Fitting a helical minibinder to the toxin HigB-2

A surface that mixes hydrocarbon with charge sets a binder two tasks: it must cover the nonpolar side chains closely, and it must leave the polar groups either a partner or access to water. Our example is a site on the toxin HigB-2 from Enterobacterales, faced by an 85-residue minibinder. Every structure here, and every gain or loss in binding, is computed rather than measured.

Target sequence: MLHFIETPIFERWINDLLTPDEYQKFQAHLLTDPTAGPTISHTGGCRKIRWALPAKGKSGGIRVIYYYLTTDGEIHLLYAYPKSEQENLTDAQKAVMKKFAELIEAAK

Starting binder: MTDRERLEELIAWLIDQAKYLSNNDPELIRRVNETLDEILEIVKKTASEEKYEKAKEIVKEIRENIGNPSLFVAELLFFLDTIMQ

Folding the sequences together gives this model.
């Protein structure tokens, strides 16, 4: 059974970005296919999924960074940001995401 | 080395230490806290007062999460996004 595990940072961002109903739709989508977001190179398997919000048009969507721990059925929600604020992840951010994935793997 | 480059170096070092923090080694914890102190001094010297006050808040959370490596790393991501963009 798949479970979401949210970081406190993700909780703060997602509450600012989505209504509860919008977030439930996002969660339902990701539960249907946890591999829907492609992997991000150099992050140890973190994934980025784009989520469009029809009421906000094409530019009103968000990006969600997560790690899918397949052995435990866990979806670790690390970070969320609006499309308009960050086009590309920096090398420093990717290094942090890589360490996050490594720590999740080691903790199981 | 620019102040920005030094900050990036210090943060990279913190990231690399995260896997060892679950051992609760007092010597490592002391070095992590000293590194966080240096980070705050650089931010104080180079950033606006508002950004420095925010950096202090984030670093407080980082120190409180030294015993939880994944939360420690998640707070470092927040620091990078908030302070160093």
């Amino acid at each position: 059974m798949l479970h979401f595990i949210e970081t406190p940072i993700f909780e703060r961002w997602i509450n600012d970005l989505l209504t509860p109903d919008e977030y439930q739709k996002f969660q339902a989508h990701l539960l249907t296919d946890p591999t829907a977001g492609p992997t991000i190179s150099h992050t140890g398997g973190c994934r980025k999924i784009r989520w469009a919000l029809p009421a906000k048009g094409k530019s009103g969507g968000i990006r969600v960074i997560y790690y899918y721990l397949t052995t435990d059925g866990e979806i670790h929600l690390l970070y969320a940001y609006p499309k308009s604020e960050q086009e590309n992840l920096t090398d420093a951010q990717k290094a942090v995401m890589k360490k996050f994935a490594e720590l999740i793997e080691a903790a199981k | 080395m620019t102040d920005r480059e030094r900050l990036e170096e210090l943060i990279a070092w913190l990231i690399d230490q995260a896997k060892y923090l679950s051992n609760n080694d007092p010597e490592l914890i002391r070095r992590v806290n000293e590194t966080l102190d240096e980070i705050l001094e650089i931010v104080k010297k180079t950033a606006s007062e508002e950004k420095y006050e925010k950096a202090k808040e984030i670093v407080k959370e980082i120190r409180e999460n030294i015993g939880n490596p994944s939360l420690f790393v998640a707070e470092l991501l927040f620091f990078l996004d908030t302070i160093m963009q």

The target offers one helix bearing Ile9, Arg12 and Trp13, another bearing Ala92, Val96, Lys99, Phe100 and Leu103, and a strand bearing Leu78 and Tyr79. The starting binder lays helix 4 across all three, with helix 1 also touching. Each variant is compared with the parent sequence, meaning the best design so far.

We begin with lysine in place of Thr82 in binder helix 4, and the predicted binding outlook is positive. Threonine has no steady contact with the target, and lysine only grazes target Trp13, so the contacts do little to explain the gain. Lys82 enters the parent sequence.

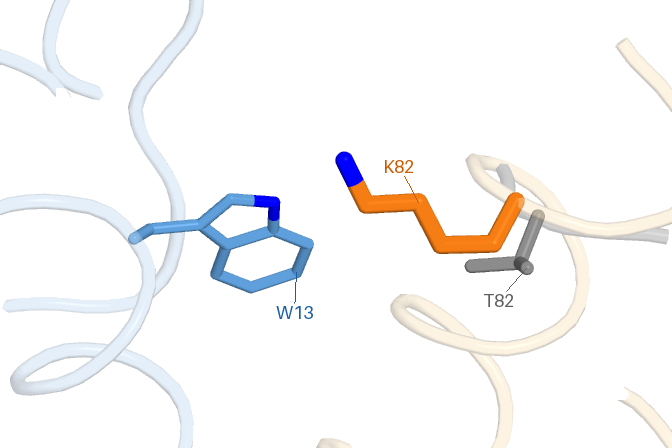
Lysine in place of Thr82 near target Trp13, with the old side chain gray, the new one orange and target residues blue. Here and below, any dashes link polar atoms that lie close in one sampled model; a bond that most other predictions lack is treated as absent in the text.

Assuming the binder acquires phenylalanine in place of Leu80, the complex is expected to be far less stable. Leucine, on helix 4, rests against target Ala92, whereas the variant cannot be placed reliably on the target. The ring may be too bulky for this spot. Leu80 stays.

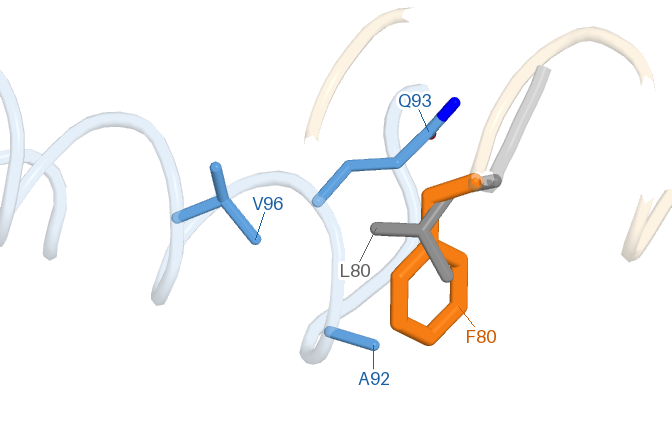
Phenylalanine in place of Leu80, with target Ala92, Gln93 and Val96.

Tyrosine in place of Ile15, with tryptophan in place of Asp81: modelled binding deteriorates sharply. In the parent sequence, Ile15 on helix 1 meets target Val96 and Lys99, while Asp81 on helix 4 touches target Trp13 and hydrogen-bonds to target Tyr79. The variant yields no trustworthy arrangement. Crowding is plausible, but we cannot assign it to either ring, and neither is kept.

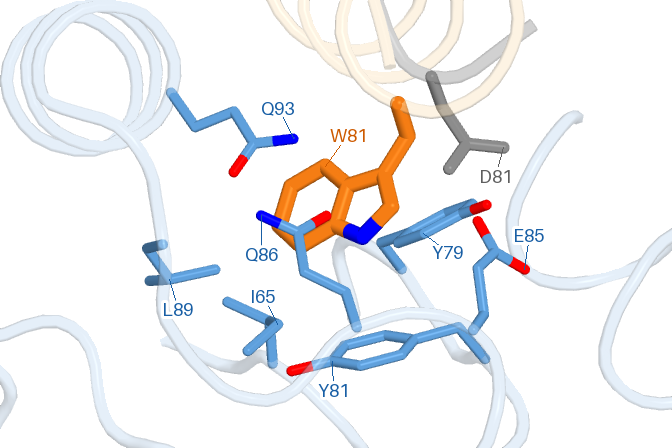
Tryptophan in place of binder Asp81, among target residues including Tyr79, Glu85 and Gln93.

Here is how phenylalanine in place of Lys82 fares: it is predicted to bind far worse. Lysine's light touch on target Trp13 gives way to a complex too uncertain to interpret. Since lysine outranks both threonine and phenylalanine, this position may prefer a flexible, charged side chain despite its aromatic neighbor. Lys82 remains.

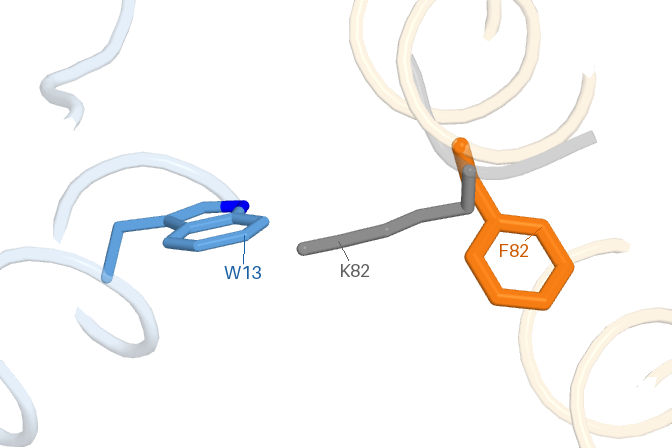
Phenylalanine in place of Lys82, beside target Trp13.

If we put valine in place of Ser70 and glutamine in place of Glu75, predicted binding rises greatly. Both helix 4 positions keep their partners, target Phe100 and Ile9 respectively. Valine presumably suits a phenyl ring better than a hydroxyl does, and a neutral amide should be easier than a carboxylate to hold against isoleucine. This comparison cannot divide the credit, and both substitutions are carried forward.

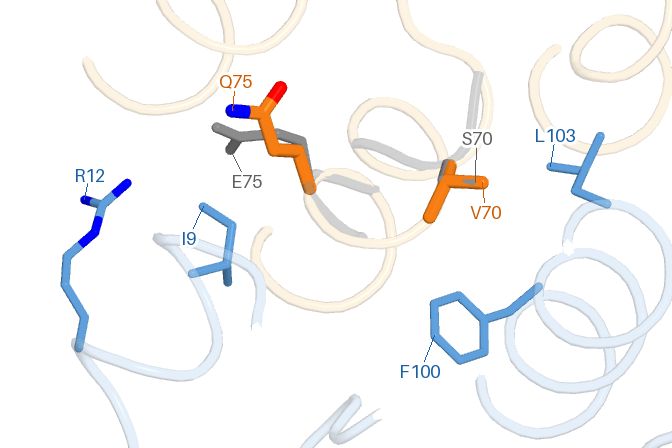
Valine in place of Ser70 and glutamine in place of Glu75, with target Ile9, Arg12, Phe100 and Leu103.

Set against this new parent sequence, tyrosine in place of Asn65 is predicted to outperform it. Asparagine, on helix 3, makes no lasting contact, but tyrosine reaches target Ile9 and probably shields more of its hydrocarbon from water. Binder Ala74 also settles against that isoleucine, while binder Gln75 leaves it to hydrogen-bond with target Arg12. Tyr65 is kept.

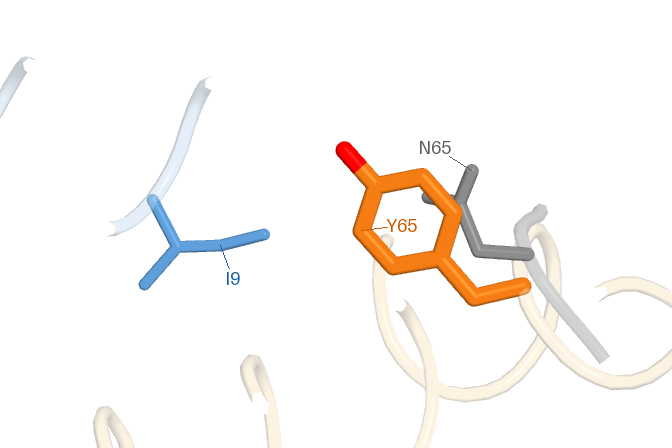
Tyrosine in place of Asn65, beside target Ile9.

For glutamate in place of Gln75, the computed binding outlook is negative. The side chain trades its hydrogen bond to target Arg12 for contact with target Ile9. Binder Glu61 also loses a salt bridge to that arginine, and binder Tyr65 leaves the isoleucine. We can infer that the neutral amide contributes in its own right, even with a positive charge nearby. Gln75 stays.

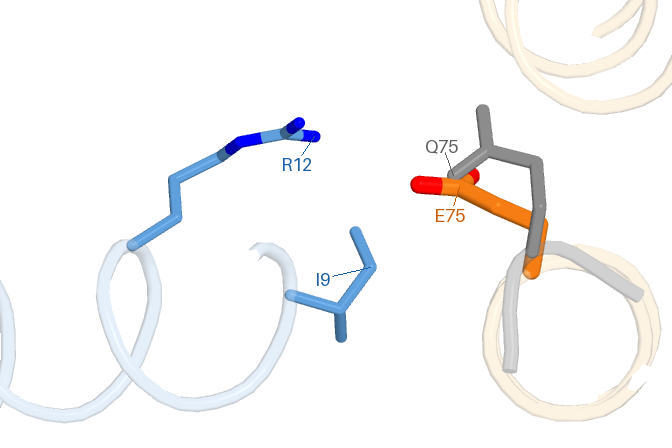
Glutamate in place of Gln75, with target Ile9 and Arg12.

Should the binder acquire aspartate in place of Ile15, the complex is predicted to be much less stable. Isoleucine covers target Ala95, Val96 and Lys99, and with aspartate no dependable placement emerges. A short carboxylate is probably a poor match for this largely nonpolar patch, and the substitution is dropped.

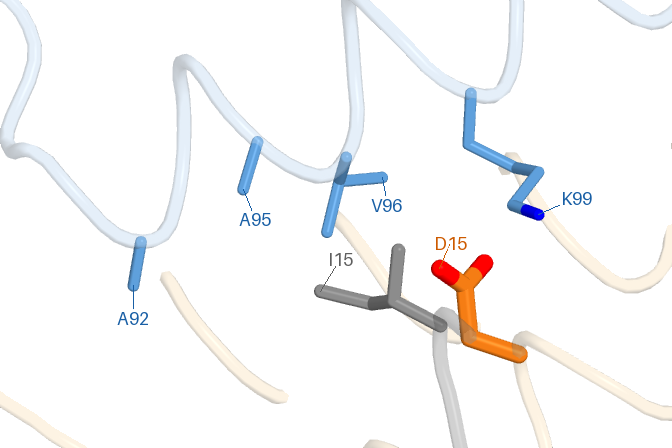
Aspartate in place of Ile15, with target Ala92, Ala95, Val96 and Lys99.

Glutamine in place of Ala18: computed binding falls far below that of the parent sequence. Alanine, on helix 1, sits against target Lys99, whereas glutamine lies against target Leu103. Binder Val73 gains contact with target Val96, to no avail. A small side chain may let the helices approach more comfortably, and Ala18 is retained.

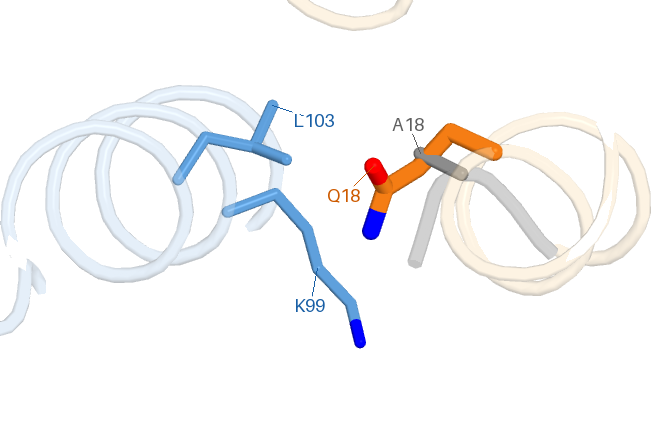
Glutamine in place of Ala18, with target Lys99 and Leu103.

Now take glutamate in place of both Gln75 and Leu77: this variant is expected to bind far worse. Gln75 hydrogen-bonds to target Arg12, and Leu77, in the middle of helix 4, nestles among target Trp13, Leu78, Tyr79, Gln93 and Val96. No reliable complex is obtained. Glutamate at 75 is already unfavorable alone, and burying a charge at 77 probably adds to the cost. Neither is adopted.

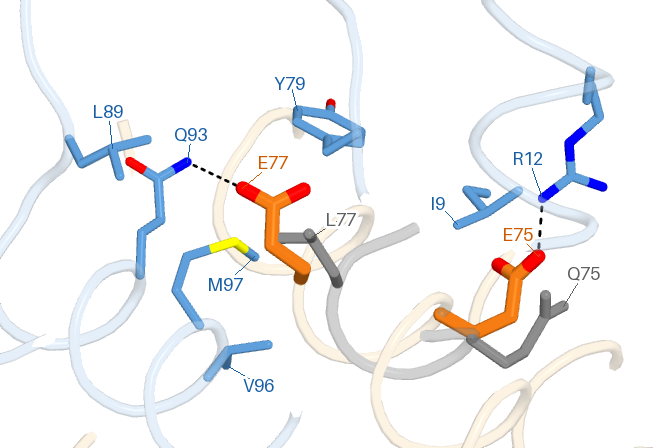
Glutamate in place of Gln75 and Leu77, with target residues including Ile9, Arg12, Tyr79 and Val96.

If the binder takes glutamate in place of Lys19 and phenylalanine in place of Glu61, predicted binding drops steeply. On helix 1, a like-charge pairing with target Lys99 becomes a salt bridge. On helix 3, Glu61's bridge to target Arg12 gives way to a ring against target Pro8, Ile9 and Arg12, and binder Glu57 takes over the bridge. However, binder Ile15, Ala18 and Tyr65 lose their respective contacts with target Ala95, Lys99 and Ile9. Attractive local contacts may thus come at the expense of the overall fit. Neither substitution can be blamed alone, and both are set aside.

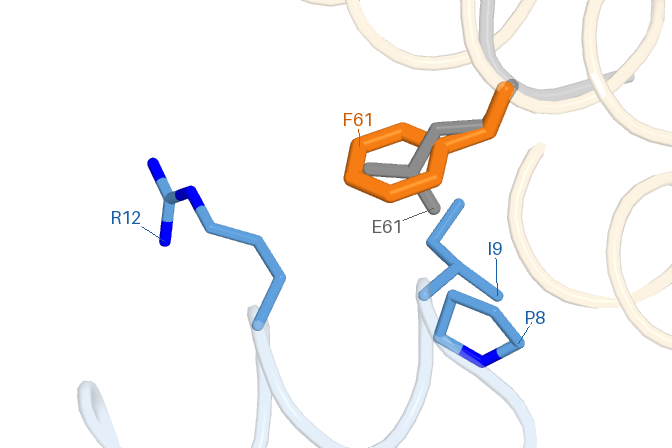
Phenylalanine in place of Glu61 near target Pro8, Ile9 and Arg12, with the old binder laid onto the new pose.

Methionine in place of Ile15 is predicted to underperform the parent sequence by a wide margin. It still meets target Ala95 and Val96, but loses target Lys99, as do binder Ala18 and Lys19. Hydrophobicity alone seems insufficient, and a need for isoleucine's compact, branched shape would fit the aspartate and tyrosine variants too. Ile15 stays.

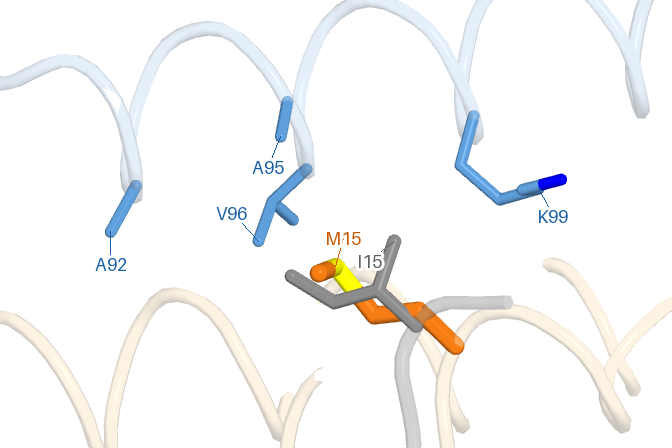
Methionine in place of Ile15, with target Ala92, Ala95, Val96 and Lys99.

Phenylalanine in place of Leu80 returns in the current parent sequence, and its predicted binding outlook is strongly negative. The ring touches target Ala92 and Gln93, just as leucine now does, but binder Ile15, Ala18 and Tyr65 lose contacts elsewhere. Extra bulk may shift the whole binder, which would agree with the earlier result. Leucine is again retained.

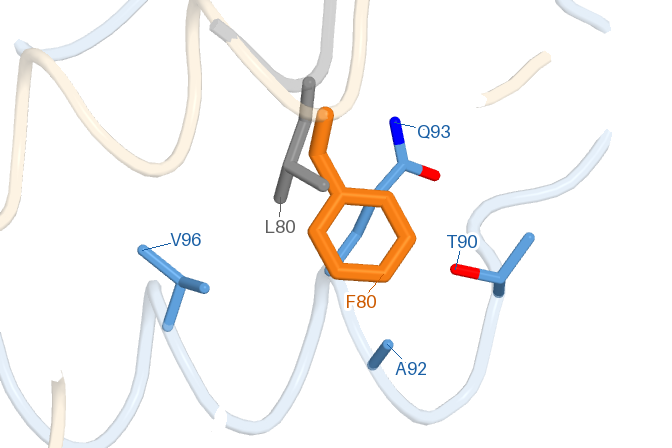
Phenylalanine in place of Leu80, with target Thr90, Ala92, Gln93 and Val96.

Assuming tyrosine in place of Phe78, the modelled complex is more stable. This helix 4 ring keeps target Ile9 and Trp13 and now also touches target Arg12, while binder Gln75 regains the isoleucine. The added hydroxyl plausibly suits the polar edge of the patch, although no hydrogen bond from it is seen. Tyr78 joins the parent sequence.

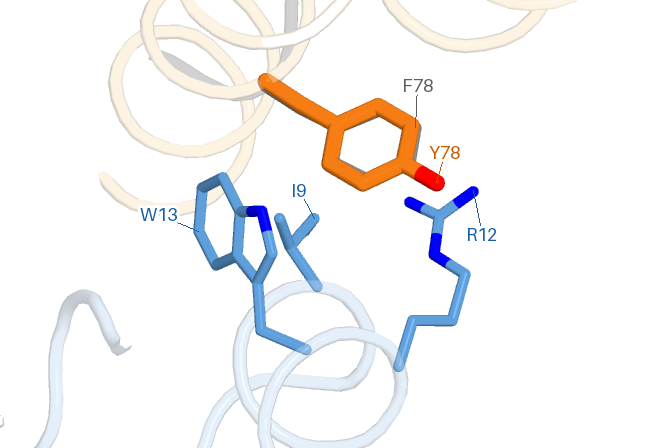
Tyrosine in place of binder Phe78, with target Ile9, Arg12 and Trp13.

Aspartate in place of Ala18, with glutamate in place of Asp81: predicted binding deteriorates greatly. Asp18 adds a salt bridge to alanine's contact with target Lys99. The longer Glu81, however, gives up hydrogen bonds to target Trp13 and Tyr79 and bonds to target Gln93, and binder Gln75 loses its bond to target Arg12. Either added size at 18 or altered reach at 81 could be responsible. Neither is kept.

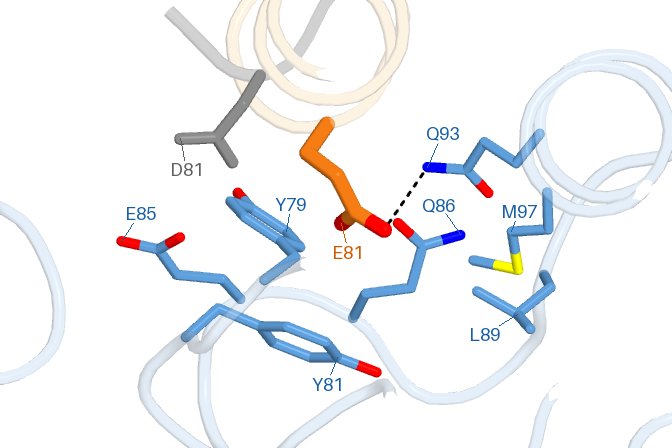
Glutamate in place of binder Asp81, among target residues including Tyr79, Glu85 and Gln93.

Lysine in place of Glu61 is predicted to underperform the parent sequence. Glutamate pairs with target Arg12, whereas lysine finds no steady partner, and binder Tyr65 and Gln75 slip off target Ile9. Reversing the charge probably removes an attraction that holds helix 3 near the target. Glu61 stays.

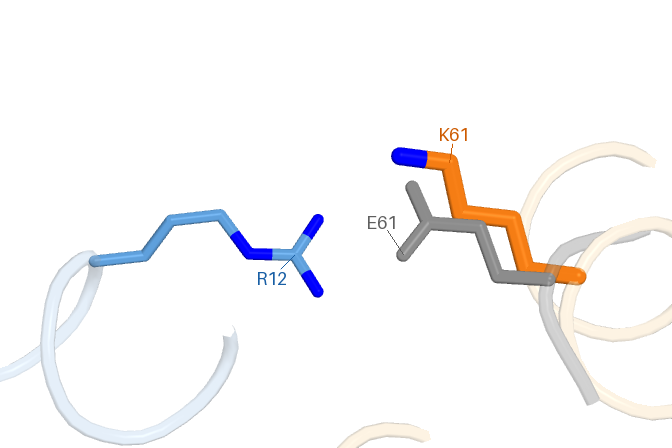
Lysine in place of Glu61, near target Arg12.

The best design overall carries Tyr65, Val70, Gln75, Tyr78 and Lys82. It has a confidently modelled interface and is predicted to bind far better than the starting binder.

Its sequence: MTDRERLEELIAWLIDQAKYLSNNDPELIRRVNETLDEILEIVKKTASEEKYEKAKEIVKEIREYIGNPVLFVAQLLYFLDKIMQ

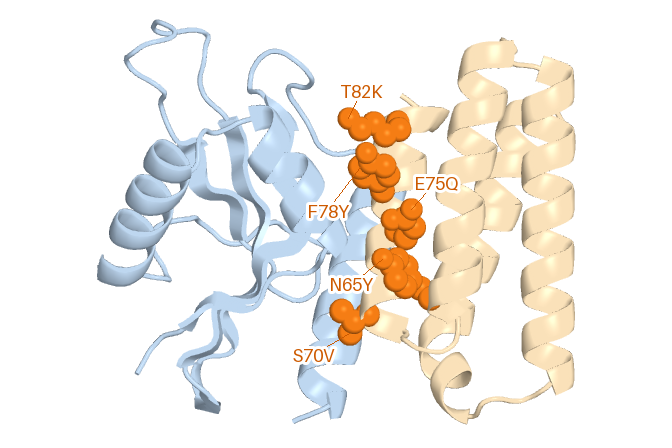
The final complex, with the target pale blue, the binder pale orange and side chains that differ from the start as orange spheres.

For this target, the predictions favor a closely fitted nonpolar face on binder helix 4: Pro69, Val70 and Val73 against the patch formed by target Phe100 and Leu103, Leu77 at the center, and Leu80 against target Ala92 and Gln93. On helix 1 they favor branched Ile15 and small Ala18 beside target Lys99. Around target Ile9 they favor the aromatic side chains of binder Tyr65 and Tyr78.

The preferred polar groups are just as specific. Target Arg12 is best served by an acid at binder position 61 and a neutral amide at 75, and target Trp13 and Tyr79 take hydrogen bonds from the short binder Asp81, with lysine preferred next door at 82. The predictions disfavor phenylalanine at binder positions 80 and 82, larger polar residues at 18, the replacements tried for Ile15, and probably a charge at 77. They also caution against accepting a new salt bridge or ring contact when the surrounding fit is lost with it.